The target is small ribosomal subunit protein uS9: MERIHATGRRKKSIARLFISKGKSEININSKSFEEYFPTAVSQFKLLQPLNLTNNLDQYSININVVGGGVNGQVEAIRLALAKALCVLNEENRKILKPDGLLTRDSRNVERKKYGRKKARKKFQFSKR

The starting binder is a nanobody: EVQLVESGGGLVQAGGSLRLSCVASGIDISNQRLAWYRQPPGNERDWVATIYDDTTKYADSVKGRFTVSRDNAKNTLYLQMNSLEPEDTATYYCWDENAFIWGQGTLVTVSS

Co-folded model of the target and the binder:
């Protein structure tokens, strides 16, 4: 697979993102994304497009981001990542667009509260 | 049911050590992206360490003092915490990114 390039902007923040098949690493400005954004809130916002499209383990992702503050940078990156995923597979647009991840104004986008306390697989038949 | 259950927290003096465990049930952790986070009282939940395949990563505040590891045979994630400081006081949570699930947390209190 060839390397894909995408950009995203939010307020004063500009993100340039390069994605290719490979080891599942995400780097921002030569640091791992965890080091660059150390809070769970920021990390979970950043990863939303990958989690929604079930692509967490498939790509090597390198990001250069400049300008703005933490929230603007996270949102710029999230937008760039969503665009790149659509270039890789246009079917991802059907998943990402309804959740608002392909727009610069993402105020209505909310990742469900840092995951769940429990995950269950229920096979219920005739429960009632 | 998929569950992560942390244990090993407690009260320890500054300079001391603790080992936290996170036992998984209902899921095999051997290929998962696993992490520890901590939430100090009244603060945000912050990243501590991540383990994925043969890669480990650490927050700057814990590098050289904390070691993340896992034992796939026991389906357990560990955090070895050495040279503990009062600033390490927090509830520690394990996280499985692939299963998208948190543990319930274990409280670590470091007294001066």
């Amino acid at each position: 697979m060839e390397r894909i390039h995408a950009t995203g902007r939010r307020k004063k923040s500009i993100a340039r993102l390069f994605i290719s098949k490979g080891k599942s690493e995400i780097n921002i400005n030569s640091k791992s994304f965890e080091e660059y954004f150390p809070t769970a809130v920021s990390q979970f916002k950043l990863l939303q497009p990958l989690n929604l499209t079930n692509n967490l383990d498939q790509y090597s992702i390198n990001i250069n981001v400049v300008g703005g503050g933490v929230n603007g940078q996270v949102e710029a990156i999230r937008l760039a990542l969503a665009k790149a995923l659509c270039v890789l597979n246009e079917e991802n647009r059907k998943i990402l667009k309804p959740d608002g991840l392909l727009t610069r104004d993402s105020r209505n986008v909310e990742r469900k509260k840092y995951g769940r306390k429990k995950a269950r697989k229920k096979f219920q038949f005739s429960k009632r | 049911e998929v569950q992560l259950v942390e244990s090993g927290g407690g009260l320890v003096q500054a300079g001391g050590s603790l080992r936290l465990s996170c036992v998984a049930s209902g899921i095999d952790i051997s290929n998962q992206r696993l992490a520890w986070y901590r939430q100090p009282p009244g603060n945000e939940r912050d990243w501590v360490a991540t383990i994925y395949d043969d890669t480990t990563k650490y927050a700057d505040s814990v590098k050289g003092r904390f070691t993340v590891s896992r034992d796939n045979a026991k389906n357990t994630l560990y955090l070895q915490m050495n040279s503990l400081e009062p600033e390490d006081t927090a509830t520690y949570y394990c996280w499985d990114e692939n299963a998208f699930i948190w543990g319930q947390g274990t409280l670590v209190t470091v007294s001066s």

The site on the target includes acidic Glu34 and Glu35, a helical stretch carrying Ala40, Gln43, Phe44, Leu47 and Asn51, and loop residues such as Ser24, Leu56 and Asp57. Residues are numbered sequentially along each chain, not by an antibody scheme. All structures and effects described here are a structural model's predictions, plausible but untested by experiment.

## Design 1: positions 33 and 101

What happens when the starting binder receives Arg33→Tyr in CDR1 and Ile101→Val in CDR3?

Predicted binding is greatly reduced. Arg33 originally hydrogen-bonds to the backbone of target Ser24 and forms a salt bridge with Glu34, while Ile101 rests against target Lys117 and Lys118. Losing the charge pair may matter here, but the variant cannot be placed reliably, so its contacts are unknown.

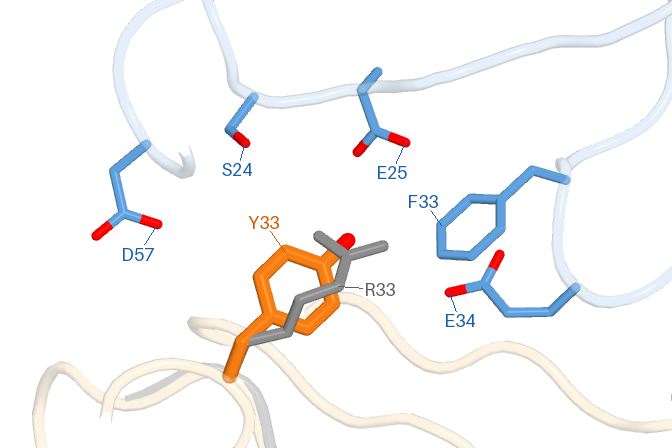
Arg33→Tyr overlaid on the earlier pose, with the old side chain gray, the new one orange, and target residues including Ser24 and Glu34 blue. Only one of the repeated predictions is pictured each time, with dashes for its possible hydrogen bonds; a bond that most other predictions lack is treated as absent in the text.

## Design 2: positions 33 and 50

How does the starting binder fare with Arg33→Tyr and, in CDR2, Thr50→Leu?

It is predicted to bind far more weakly. Thr50 only grazes target Glu34, and leucine cannot replace the positive charge that Arg33 offers this acid. That explanation is tentative, since no dependable pose emerges.

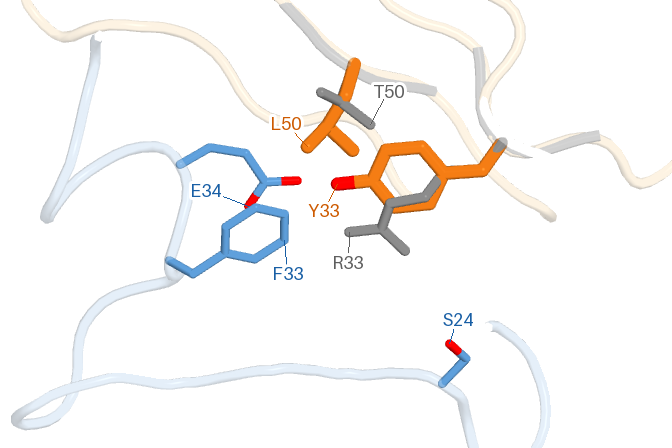
Arg33→Tyr and Thr50→Leu overlaid on the earlier pose, near target Ser24, Phe33 and Glu34.

## Design 3: positions 50 and 57

What do Thr50→Arg and Lys57→Ile, both in CDR2, do to the starting binder?

They are predicted to strengthen binding, making this the best design so far. Arg50 forms a salt bridge with target Glu34, which threonine hardly reaches. Ile57 lies against Glu34, giving up lysine's salt bridges to target Glu25 and Glu34 and its contact with Ser32. Arginine plausibly satisfies the carboxylate while isoleucine covers the glutamate's carbon stem, though their contributions cannot be separated. Elsewhere, binder Asp53 pairs with target Lys23, and binder Phe100 meets target Phe44.

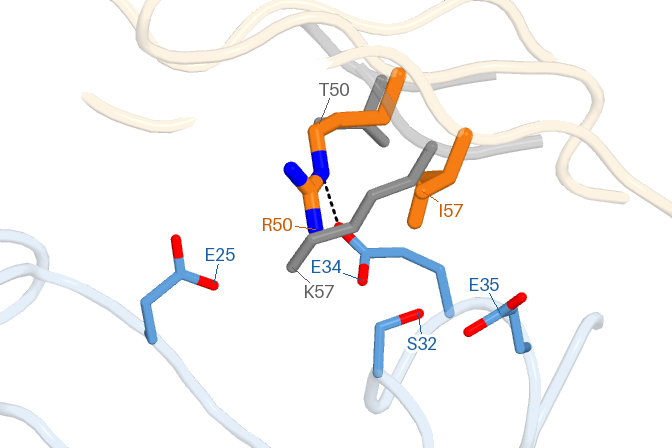
Thr50→Arg and Lys57→Ile beside target Glu25, Ser32, Glu34 and Glu35.

## Design 4: positions 50 and 101

Starting from design 3, what follows from Arg50→Ile and Ile101→Asp?

The pair is expected to hurt badly. Isoleucine cannot keep the salt bridge to target Glu34, and aspartate puts a charge where Ile101 touches target Lys118 and Ala119. Either could be responsible, and the variant's placement is too uncertain to show new contacts.

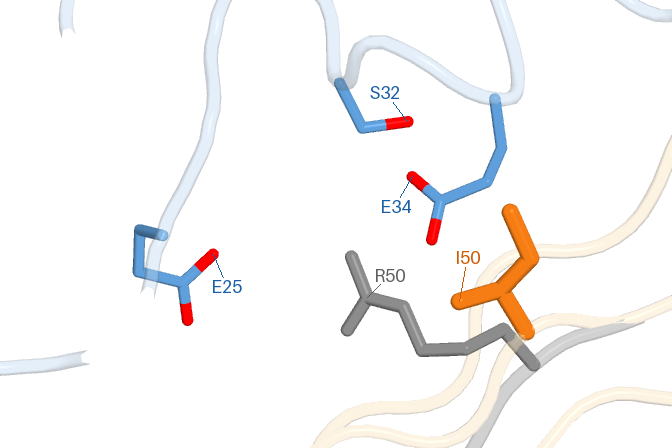
Arg50→Ile overlaid on the earlier pose, with target Glu25, Ser32 and Glu34.

## Design 5: position 97

What does reversing a CDR3 charge with Glu97→Arg do to design 3?

Predicted binding is improved, and this becomes the best design so far. Glu97 sits near target Glu34, acid against acid. Arg97 instead hydrogen-bonds to target Ser24, including its backbone, and leans on Leu47. Relief of repulsion and the longer side chain's reach probably both contribute. The binder also shifts, bringing its Phe100 against target Leu47 and breaking the salt bridge between its Arg33 and target Glu34.

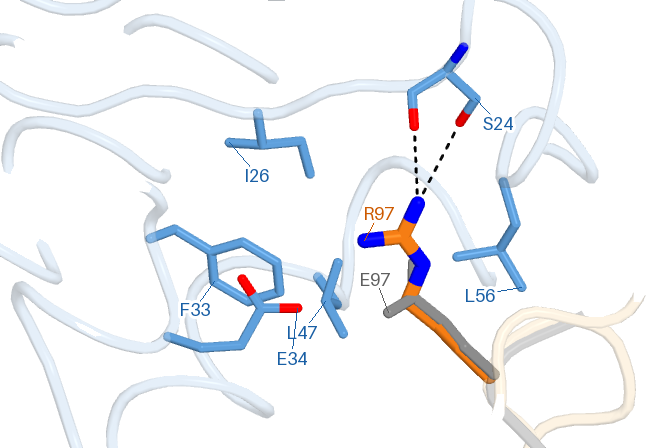
Glu97→Arg among target Ser24, Phe33, Glu34, Leu47 and Leu56.

## Design 6: positions 33 and 98

How does design 5 respond to Arg33→Gln with Asn98→Asp in CDR3?

Predicted binding is essentially unchanged, and neither substitution is kept. Gln33, like the arginine, hydrogen-bonds to target Ser24. Position 98 only brushes target Leu56 and Asp57 with either side chain, which may explain why the added negative charge matters so little.

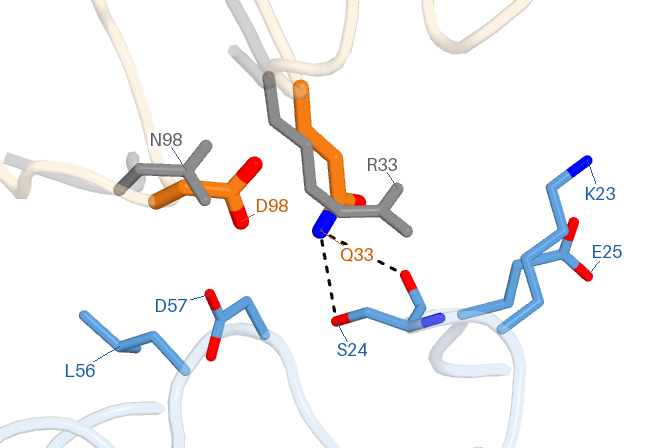
Arg33→Gln and Asn98→Asp near target Ser24, Leu56 and Asp57.

## Design 7: positions 53 and 57

What if design 5 takes Asp53→Ser and Ile57→Tyr in CDR2?

This is predicted to weaken binding. Position 53 has no stable hold on the target before or after. Ile57 sits against target Glu34, whereas Tyr57 merely skims Ser32 and Glu35, suggesting that the large ring fits this spot less well than a compact, branched side chain.

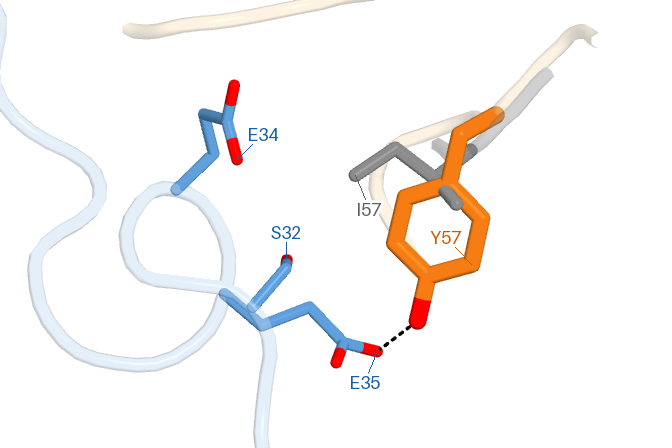
Ile57→Tyr beside target Ser32, Glu34 and Glu35.

## Design 8: position 33

What does Arg33→Tyr do on its own in design 5?

It is predicted to be tolerated, without displacing the best design so far. The residue trades its contacts with target Ser24 for a hydrogen bond and packing with Glu34, while binder Tyr52 takes over at Ser24. Designs 1 and 2 carry the same tyrosine but lack Arg50, so Arg33 may be dispensable once another arginine serves Glu34. Their second substitutions could also explain the difference.

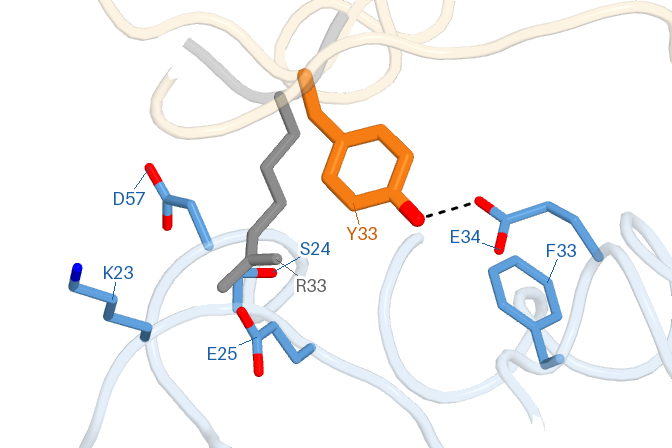
Arg33→Tyr with target Ser24, Glu25, Glu34 and Asp57.

## Design 9: position 100

What comes of enlarging a CDR3 ring in design 5 through Phe100→Trp?

Predicted binding stays about level, and phenylalanine is retained. Both rings lie against target Phe44, Leu47, Asn51 and Leu56. This largely nonpolar patch seems to have room for tryptophan but to offer little reward for the extra surface.

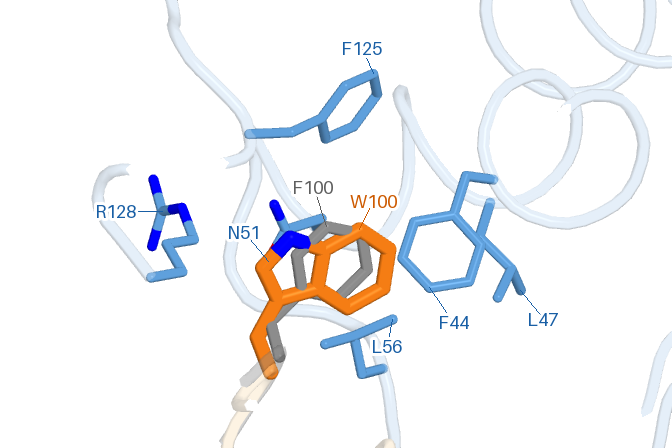
Phe100→Trp against target Phe44, Leu47, Asn51 and Leu56.

## Design 10: positions 33 and 100

How do Arg33→Ser and Phe100→Leu affect design 5?

Together they are expected to hurt. Ser33 loses arginine's hold on target Ser24 and finds no lasting partner. Leu100 still reaches target Asn51 and Leu56 but no longer Phe44 or Leu47. Leucine is probably too small to span the patch, although the serine may share the blame.

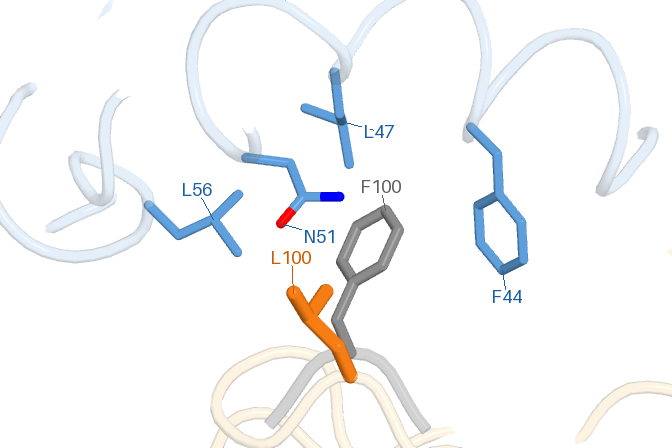
Phe100→Leu with target Phe44, Leu47, Asn51 and Leu56.

## Design 11: positions 33 and 50

What results from combining Arg33→Tyr with Arg50→Gln in design 5?

The combination is predicted to be severely damaging. Tyr33 keeps the hydrogen bond to the backbone of target Ser24. Gln50 touches and hydrogen-bonds to target Glu34 but cannot form arginine's salt bridge, and binder Ile57 loses its contact there. Because Tyr33 alone is tolerated, the likely cause is the loss of Arg50. A new salt bridge from binder Arg97 to Glu34 apparently does not compensate.

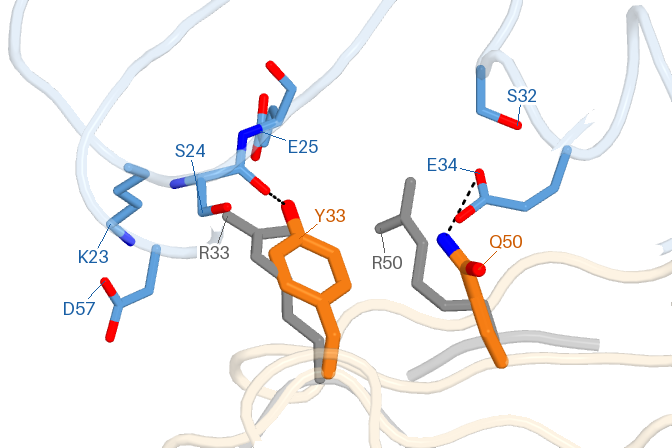
Arg33→Tyr and Arg50→Gln near target Ser24, Glu25 and Glu34.

## Design 12: positions 33 and 98

What happens to design 5 with Arg33→Thr and Asn98→Arg?

It is predicted to bind more tightly, and both substitutions pass into the best design so far. Thr33 leaves target Ser24 and hydrogen-bonds to Asp57. Arg98, like the asparagine, stays at the fringe, just grazing target Leu56.

The gain may come partly from a shift in pose. Binder Trp95 now meets target Leu47, and binder Lys63 pairs with target Glu35, although binder Asp60 also approaches that acid. Binder Arg97 gives up a hydrogen bond to target Ser24 and in this pose bridges Glu34 and Asp57. Neither substitution can be credited alone.

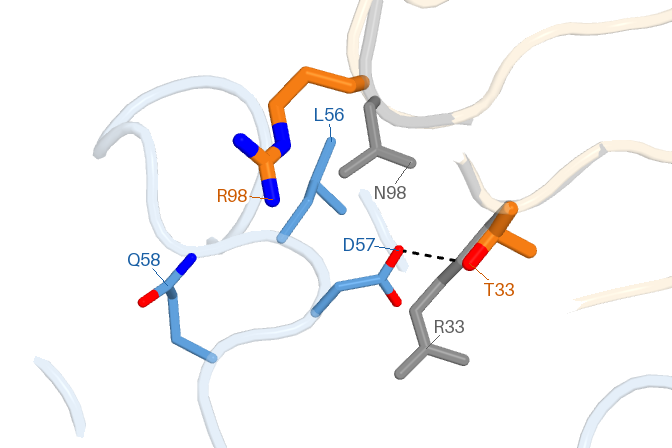
Arg33→Thr and Asn98→Arg near target Leu56, Asp57 and Gln58, with the old binder overlaid on the new pose.

## Design 13: position 52

What does Tyr52→Leu in CDR2 do to design 12?

The substitution is predicted to be neutral and is not carried forward. Tyr52 makes only glancing contact with target Ser24 and Asp57, and Leu52 settles against Glu25 as the binder shifts. The ring apparently contributes little that leucine cannot make up.

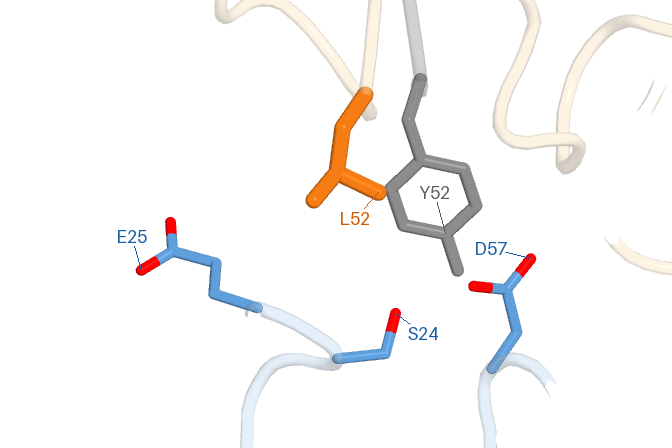
Tyr52→Leu beside target Ser24, Glu25 and Asp57.

## Design 14: positions 50 and 57

How does design 12 fare with Arg50→Tyr and Ile57→Thr?

Predicted binding is sharply reduced. Tyr50 lies against target Glu34 without a salt bridge, and position 57 moves its contact from Glu34 to Glu35. Glu34 thus loses both a charged partner and a nonpolar neighbour, which probably outweighs a new salt bridge between binder Arg98 and target Asp57.

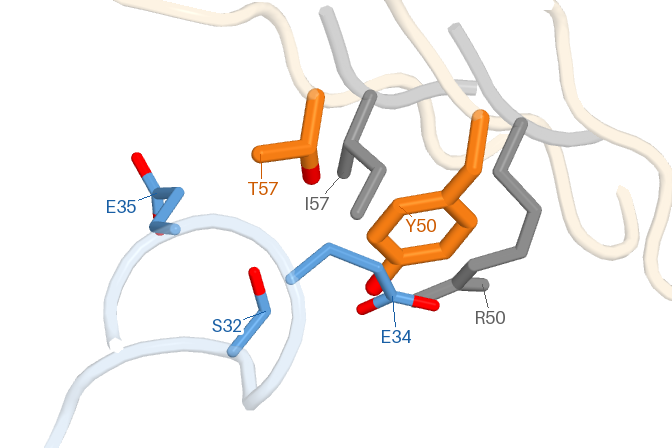
Arg50→Tyr and Ile57→Thr with target Ser32, Glu34 and Glu35.

## Design 15: positions 50 and 55

What is the effect of Arg50→Val and Thr55→Ser, both in CDR2, on design 12?

They are predicted to weaken binding greatly. Val50 offers target Glu34 only nonpolar contact in place of a salt bridge, and the pose shifts, parting binder Lys63 from target Glu35. Position 55 loses just a faint contact with target Lys23, so the valine is the likelier cause.

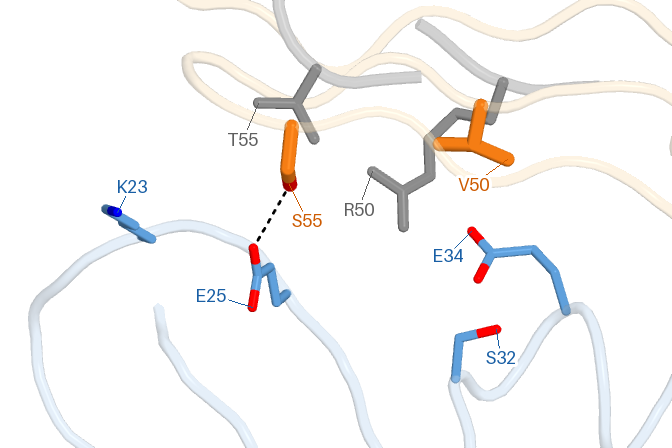
Arg50→Val and Thr55→Ser near target Lys23, Glu25, Ser32 and Glu34.

## Design 16: positions 50 and 57

What if design 12 receives Arg50→Leu and Ile57→Leu?

This variant is predicted to bind much more weakly. Leu50 touches target Glu34 but cannot balance its charge as arginine does. Leu57 only skirts target Ser32 and Glu34, lacking isoleucine's closer fit. Nonpolar contact from position 50 again appears to be a poor substitute for an ion pair.

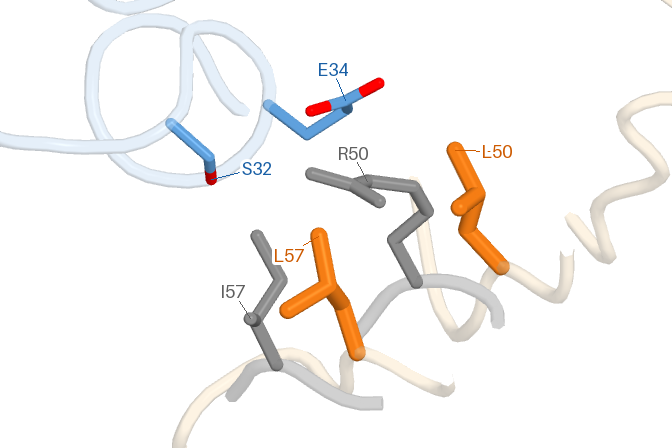
Arg50→Leu and Ile57→Leu beside target Ser32 and Glu34.

## Design 17: positions 98 and 100

How does design 12 respond to Arg98→Lys and Phe100→Leu?

The pair is expected to hurt substantially. Lys98 keeps the positive charge and stays peripheral, near target Asn51 and Leu56. Leu100 loses phenylalanine's contact with target Phe44 and Leu47, just as in design 10. The recurrence points to the missing ring, although leucine is never tested alone.

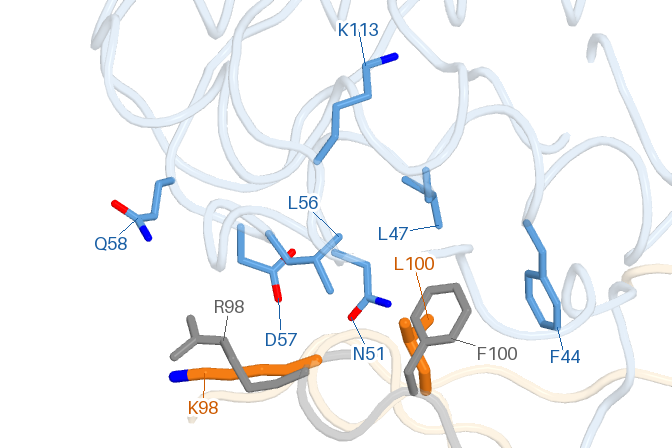
Arg98→Lys and Phe100→Leu with target Phe44, Leu47, Asn51 and Leu56.

## Design 18: positions 97 and 98

What do Arg97→Phe and Arg98→Lys do to design 12?

They are predicted to be highly damaging. Arg97 forms salt bridges with target Glu34 and Asp57 while lying along Phe33 and Leu56. Phe97 exchanges all this for contact with target Leu47, which binder Trp95 and Phe100 lose as the pose shifts. Lys98 remains at the edge, so the loss of Arg97 is the more plausible explanation.

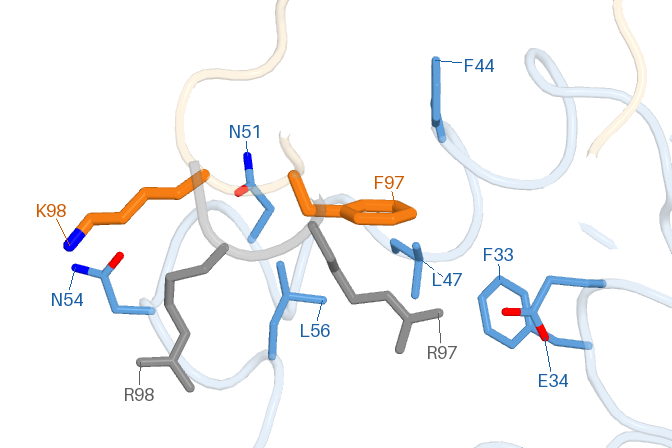
Arg97→Phe and Arg98→Lys among target Phe33, Glu34, Leu47, Asn51 and Leu56.

## What the target wants

Design 12 is the best overall, with predicted binding greatly improved over the start. It carries Arg33→Thr, Thr50→Arg, Lys57→Ile, Glu97→Arg and Asn98→Arg.

Its sequence is: EVQLVESGGGLVQAGGSLRLSCVASGIDISNQTLAWYRQPPGNERDWVARIYDDTTIYADSVKGRFTVSRDNAKNTLYLQMNSLEPEDTATYYCWDRRAFIWGQGTLVTVSS

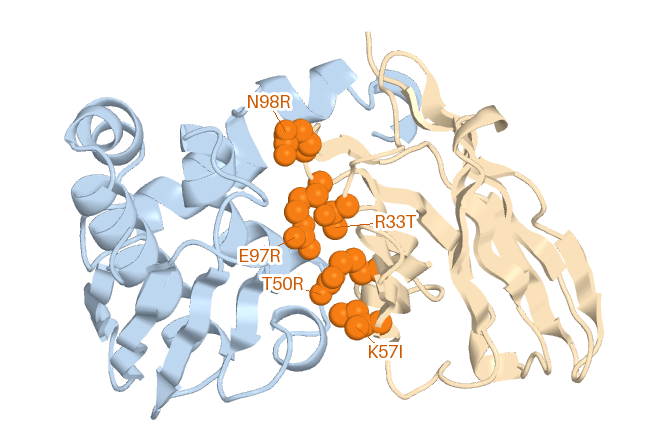
The final complex, with the target pale blue, the binder pale orange and the side chains that differ from the start as orange spheres.

The binder's framework supplies a base that no substitution tests. Its Arg45 and Trp47 form backbone hydrogen bonds with target Ala40 and Pro38, respectively, its Tyr37 hydrogen-bonds to target Gln43, and its Trp102 covers target Ala40 and Phe44.

On that base, the predictions favor arginine at binder positions 50 and 97, the first facing target Glu34 and the second spanning Glu34 and Asp57. They favor isoleucine at binder position 57, against Glu34, and an aromatic ring, phenylalanine or tryptophan, at position 100, across target Phe44, Leu47, Asn51 and Leu56. Binder positions 33, 52 and 98 are more permissive once these are in place, with Thr33 and Arg98 the best pairing tried.

The predictions argue against an acid or phenylalanine at binder position 97, tyrosine at 57 and leucine at 100, though most of that evidence comes from paired substitutions. Their most consistent warning is against replacing Arg50 with an uncharged side chain, whether polar, aliphatic or aromatic.